# Editing a minibinder against a DUF6984 protein

The target was a DUF6984 domain-containing protein from Hyphomicrobiales, possibly a single domain of it.

Target sequence: MTTSGPWRALEPGEAAVLDHLLATDFPGRAELQAQARSALVCRIDREGSLRFQTEEPRAQVRGRVPVEGRYHDDRTSAEPHRPAVNLLLHVIEGRLHELEVYKDDGSDILIGPYEVPLAEIEVSAN

Starting design: MSEEFEELLRDGSAIEELVRELEESKDDAESVRIIRQFVREHRLSRDEQKELLRRIAPKVEAYMRERLEYYARASGLPDDV

Folding the sequences together gives this model.
């Protein structure tokens, strides 16, 4: 079965988030940055998760999620355990595979990942 | 699908433990927490989460399938992909 859904270039907001995640140093980052420049994507869920189709070069990463982002989409709450939105960059066989977007408790995301100020997204290498 | 996920399915022991924990859960909220913990422990992508649910559905009691669907909705997994 042919993949449904149109493959397209990253939108500016999507590219900005990906660049933000890849700004953190980790093994394989340079290769993933190269892949990102020509990547094709499609949206795979309502939260904004992206599936990638990329070219060489392959990256050598330590694990399947070398970098992730996290932000609180409810800026009016100070609760220390409030659910956050997570951005996990999945790399499989050395290629960008998926940018997974999910909120801890599955509730509606109030400010999407491509609309939140980049400075609000805390990035961690794994 | 990653090779790690394919091996997880092939080996099957973690899947059988997940099924056992789900069938012991008291309510929808506990079932969702159990699945979430498994997903985060093994770092499953959205595609892998959907495949996980597909693989465990026939292994659980019929009433549990509604809880799997509840997890999918609560986690924002796509209904149509």

The starting design, a helical minibinder of 81 residues, had no well-defined position on the target. All structures and binding outcomes here were computed, and none came from an assay. A script made each mutant from the incumbent, the best design up to that point, and the two were compared. Edits always refer to the binder.

## 1. p.Arg46His

In silico, p.Arg46His lowered affinity for the target. It replaced a long cation in helix 4 with a shorter, mostly neutral ring. Neither design docked reliably, so no contact could explain the decline.

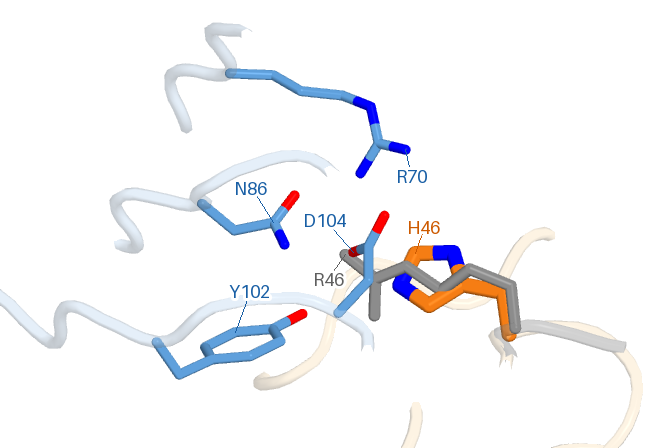
Edit p.Arg46His near target Arg70, Asn86, Tyr102 and Asp104, with the old binder laid onto the new pose (old side chain gray, new orange, target residues blue). Here and below, any dashes link polar atoms that lie close in one sampled model; the text counts only contacts that most of the models share.

## 2. p.Arg36Ile

Per the model, binding moved downward after p.Arg36Ile. Helix 3 traded a charge for a branched hydrocarbon, but placement remained uncertain and the cause unclear.

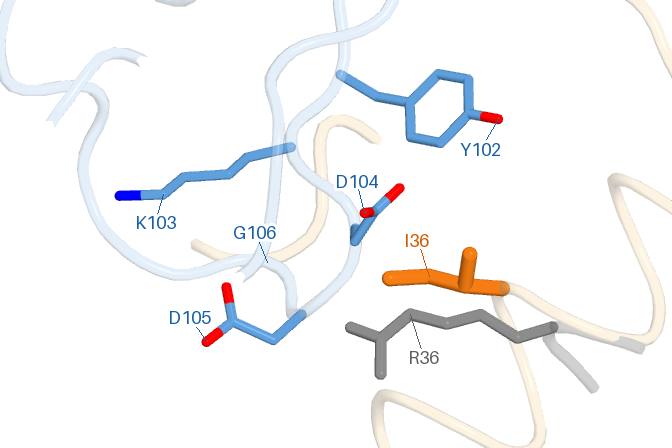
Edit p.Arg36Ile with target residues Tyr102 through Gly106.

## 3. p.Met1Tyr

Mutant p.Met1Tyr gave a predicted loss of affinity. With an aromatic ring at its N-terminus, the binder still found no settled position. The starting design remained the incumbent.

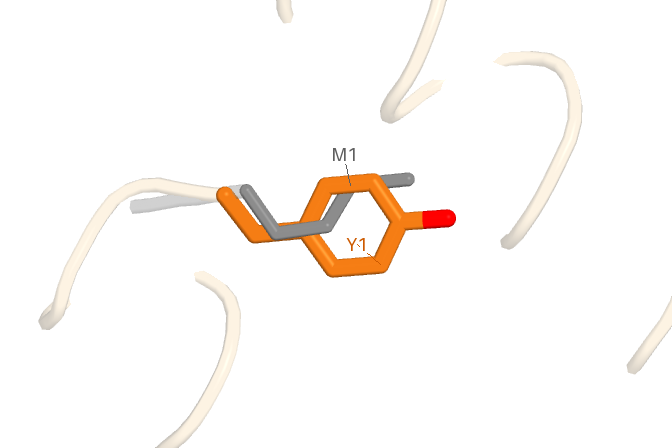
Edit p.Met1Tyr, with the old binder laid onto the new pose and no target residue close enough to draw.

## 4. p.Ser45Pro

For p.Ser45Pro, predicted affinity improved greatly. The binder now docked in a defined way, with Pro45, in the loop before helix 4, resting against target His90, His97 and Glu98. Proline restricts the backbone and offers a compact nonpolar ring, so it may have both stiffened the loop and fitted these strand residues. This mutant became the incumbent.

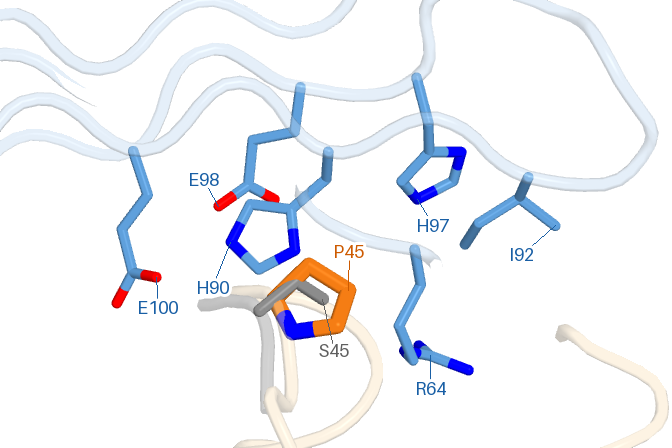
Edit p.Ser45Pro with target Arg64, His90, Ile92, His97, Glu98 and Glu100.

## 5. p.Ser2Phe

In silico, p.Ser2Phe left affinity about the same. Ser2, in the N-terminal loop, had hydrogen-bonded to target Arg64 and leaned on Ile92. Phenylalanine lost the bond but lay against target Ile92, Glu93 and His97. The extra packing brought no evident net benefit, and the edit was dropped.

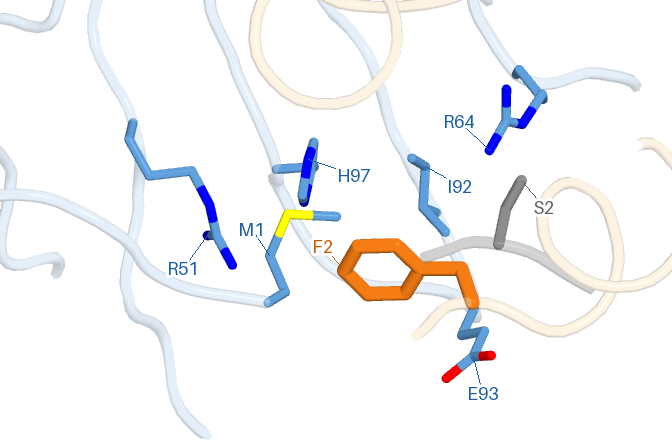
Edit p.Ser2Phe with target residues including Arg64, Ile92, Glu93 and His97.

## 6. p.Arg36Gln

Modelled binding moved neither up nor down appreciably after p.Arg36Gln. Arg36 had donated a hydrogen bond to the backbone of target Asp105, whereas the shorter glutamine only grazed Asp104. That bond appeared dispensable. The incumbent stayed.

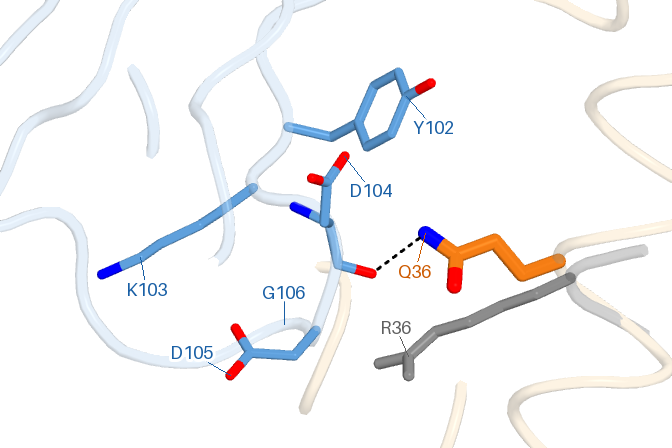
Edit p.Arg36Gln with target residues Tyr102 through Gly106.

## 7. p.Ser2Gly

Mutant p.Ser2Gly gave a predicted affinity gain. Glycine gave up serine's hydrogen bond to target Arg64 and only brushed Arg64, Ile92 and Glu93. Contacts did not explain the gain, though a more flexible terminus may have settled more easily. The new incumbent carried Gly2 and Pro45.

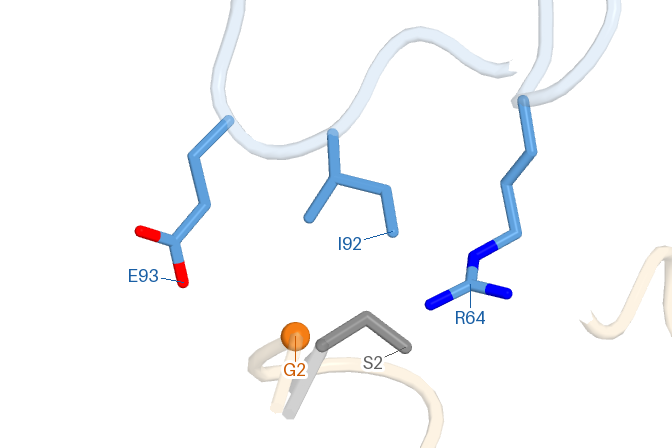
Edit p.Ser2Gly with target Arg64, Ile92 and Glu93.

## 8. p.Arg46His

For p.Arg46His on this incumbent, predicted affinity held roughly steady. Arg46 had formed a salt bridge with target Asp45 and a hydrogen bond to the Val101 backbone. Histidine lost both but hydrogen-bonded to target Asp45 and Glu98. It retained the backbone bond to Glu98 and the packing against Ile44, Glu98 and Glu100.

Binder Glu3 also no longer sat close to the like-charged target Glu93. The changes apparently balanced, and the edit was not kept.

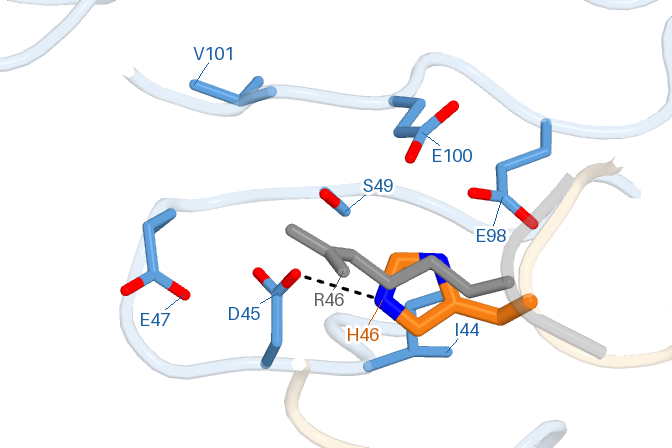
Edit p.Arg46His with target residues including Ile44, Asp45, Glu98, Glu100 and Val101.

## 9. p.Glu48Ile

In silico, p.Glu48Ile lowered affinity sharply. Glu48, in helix 4, had paired with the positive charge of target Arg64, while isoleucine made no lasting contact. Binder Arg43 also stopped packing against Arg64.

Binder Phe5 gained packing on target Arg64 and Ile92, binder His42 gained a backbone hydrogen bond to Arg64, and the Glu3 repulsion disappeared. These did not compensate, suggesting that the salt bridge was an anchor.

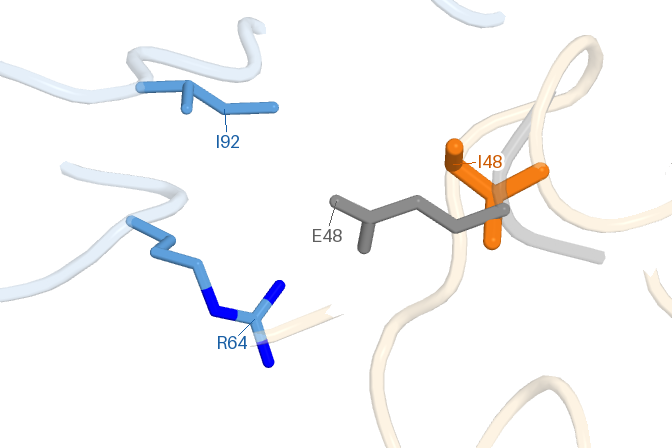
Edit p.Glu48Ile with target Arg64 and Ile92.

## 10. p.Arg40Lys + p.Arg46Trp

Per the model, binding moved steeply downward after p.Arg40Lys + p.Arg46Trp, and docking became unreliable. Arg40, in helix 3, had formed a salt bridge with target Glu100 and lain against Tyr102. Lysine kept the charge but lacked arginine's flat guanidinium group, while tryptophan may have crowded the acidic site around binder position 46. Neither edit could be blamed alone.

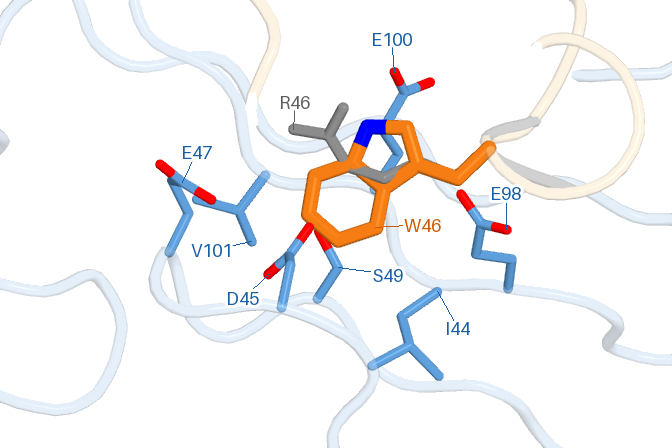
Edit p.Arg46Trp near target Ile44, Asp45, Glu98 and Glu100, with the mutant laid onto the earlier design's pose.

## 11. p.Glu3Val

Mutant p.Glu3Val was predicted to bind about as well as the incumbent. Glu3, in helix 1, had made a backbone hydrogen bond to target Glu93 while placing like charges together. Valine hardly reached Glu93, so relief from repulsion may have offset the lost bond. Glu3 stayed.

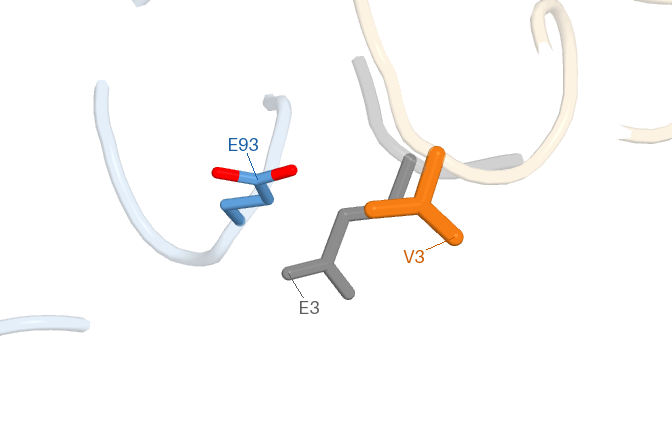
Edit p.Glu3Val with target Glu93.

## 12. p.Gly76Asn

For p.Gly76Asn, computed affinity changed little. Gly76, in a loop near the C-terminus, had skimmed target Asp45 and Glu47. Asparagine packed against Glu47 and hydrogen-bonded to target Arg46, Glu47 and the Gly106 backbone. Such bonds may merely have replaced bonds to water, and the edit was dropped.

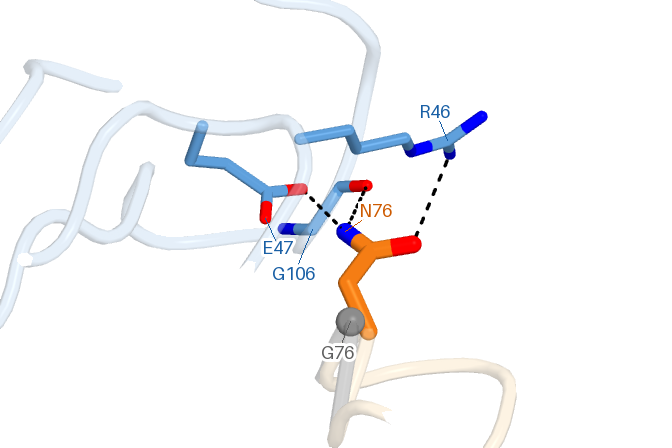
Edit p.Gly76Asn with target Arg46, Glu47 and Gly106.

## 13. p.Glu17Lys + p.Pro45Thr

In silico, p.Glu17Lys + p.Pro45Thr reduced affinity. Position 17, in helix 2, had no persistent target contact in either form. Threonine kept proline's packing against target His90 and His97 but lost Ile92 and Glu98. Binder Asp47 also lost its hydrogen bond to His97, although the Glu3 repulsion eased. Removing proline seemed the likelier cause, but the edits were not tested separately.

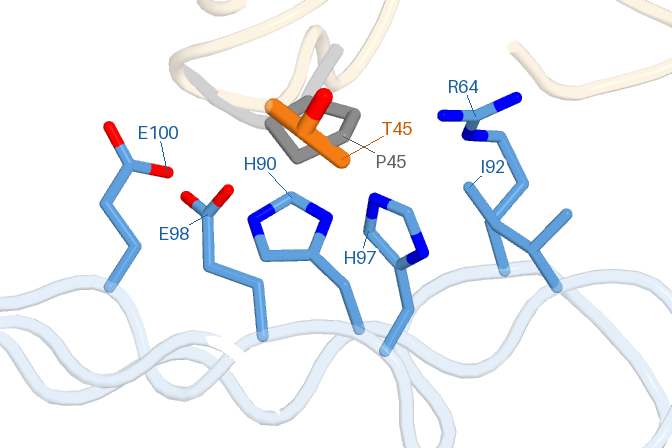
Edit p.Pro45Thr with target Arg64, His90, Ile92, His97, Glu98 and Glu100.

## 14. p.Arg46Ser + p.Glu48Lys

Modelled binding fell far after p.Arg46Ser + p.Glu48Lys, and no dependable pose remained. Serine was probably too short to reproduce arginine's contacts with target Ile44, Asp45 and Glu100. Lysine put a positive charge where glutamate had paired with target Arg64. The result agreed with mutant 9, although either edit could have contributed.

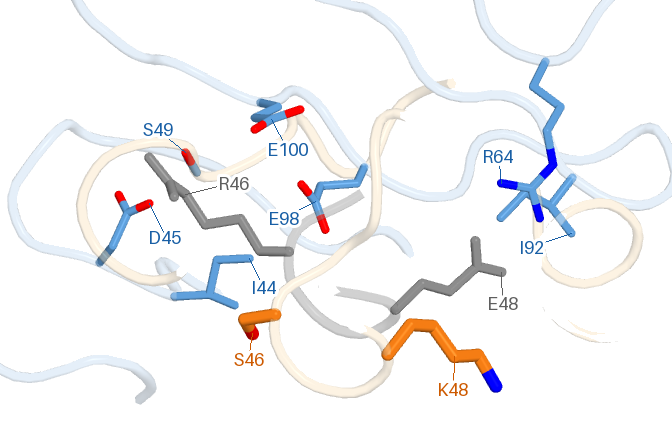
Edits p.Arg46Ser + p.Glu48Lys near target Ile44, Asp45, Arg64, Glu98 and Glu100, with the mutant laid onto the earlier design's pose.

## 15. p.Arg46His + p.Glu69Leu

Mutant p.Arg46His + p.Glu69Leu gave a predicted affinity gain. His46 again exchanged arginine's salt bridge for hydrogen bonds to target Asp45 and Glu98. It packed against Ile44 and Glu98, though no longer Glu100. Position 69, in helix 5, made no sustained target contact before or after.

Since p.Arg46His alone had been neutral on the same incumbent, the gain pointed to Leu69 or to the combination. Leucine may have stabilized the binder's fold, but the interface contacts offered no explanation. Both edits were carried forward.

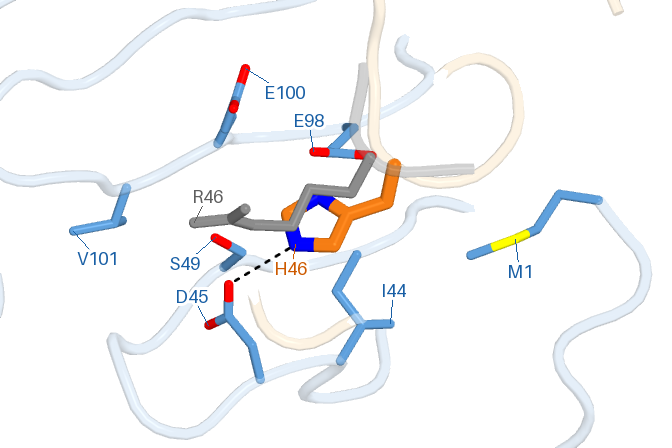
Edit p.Arg46His with target residues including Ile44, Asp45, Glu98 and Glu100.

## 16. p.Glu3Tyr + p.Arg40Trp

For p.Glu3Tyr + p.Arg40Trp, predicted affinity declined heavily, and the binder's placement became uncertain. Glu3 had only sat near target Glu93. Arg40 had formed the salt bridge to target Glu100, besides hydrogen-bonding to and packing against Tyr102. Bulky, uncharged tryptophan could not supply that bridge, making it the stronger suspect, though tyrosine's effect was not isolated.

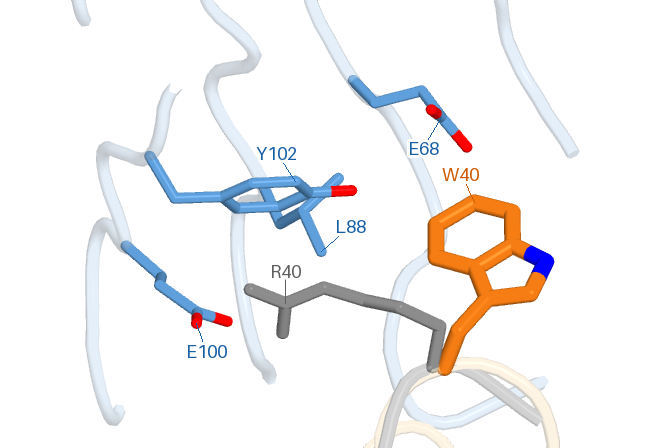
Edit p.Arg40Trp near target Glu68, Leu88, Glu100 and Tyr102, with the mutant laid onto the earlier design's pose.

## 17. p.Asp47Ala

In silico, p.Asp47Ala weakened binding greatly and left the docking unresolved. Asp47, early in helix 4, had hydrogen-bonded to target His97 despite lying near the like-charged Glu98. Alanine removed both the repulsion and the bonding group, so the bond probably mattered more. The incumbent stayed.

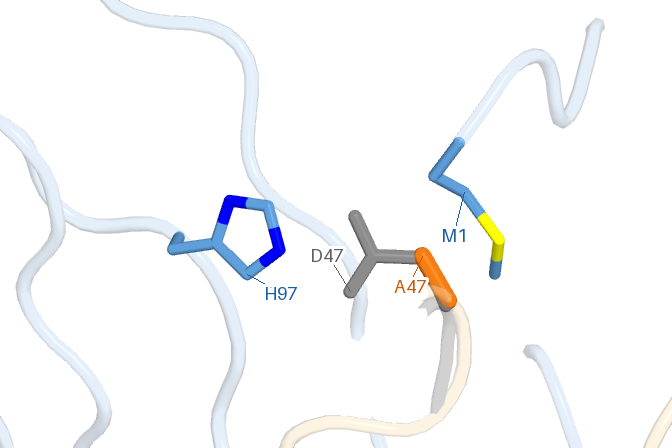
Edit p.Asp47Ala near target Met1 and His97, with the mutant laid onto the earlier design's pose.

## What the predictions favored

The best design was mutant 15, carrying p.Ser2Gly + p.Ser45Pro + p.Arg46His + p.Glu69Leu. It had a confidently modelled interface and was predicted to bind far better than the start.

Final design: MGEEFEELLRDGSAIEELVRELEESKDDAESVRIIRQFVREHRLPHDEQKELLRRIAPKVEAYMRERLLYYARASGLPDDV

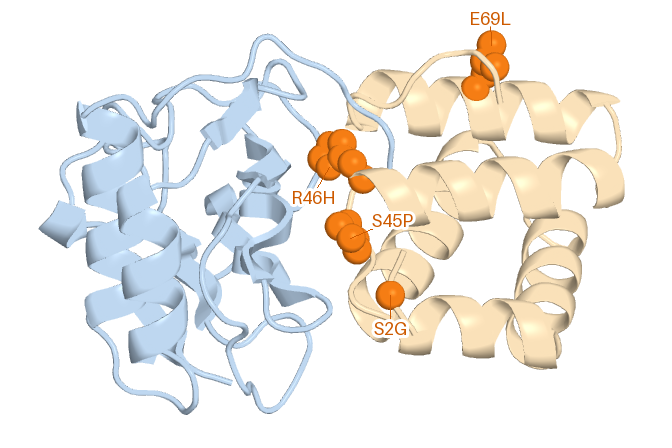
The whole final complex, with the target pale blue, the binder pale orange and side chains that differ from the start as orange spheres.

The predictions favored an interface centered on binder positions 40 to 49, with a compact, rigid proline at 45 against target His90, Ile92, His97 and Glu98. Position 46 suited a hydrogen-bond donor facing target Asp45 and Glu98, either histidine or arginine once Pro45 was present. Position 47 favored aspartate as a partner for target His97.

Around this center, they favored complementary charges: binder Glu48 against target Arg64, and binder Arg40 against target Glu100 and Tyr102, although position 40 was only edited alongside another. In supporting contacts that were never varied, binder Glu4 paired with target Arg64, Arg43 paired with Glu68, and Gln49 hydrogen-bonded to Glu100. Glycine at 2 and leucine at 69, the latter alongside His46, were preferred for reasons the contacts left open.

The predictions argued against stripping the acidic side chain from 47 or 48 and, less firmly, against replacing Pro45 or Arg40 or putting tryptophan or serine at 46. Extra peripheral contacts from Phe2 or Asn76 brought no predicted advantage.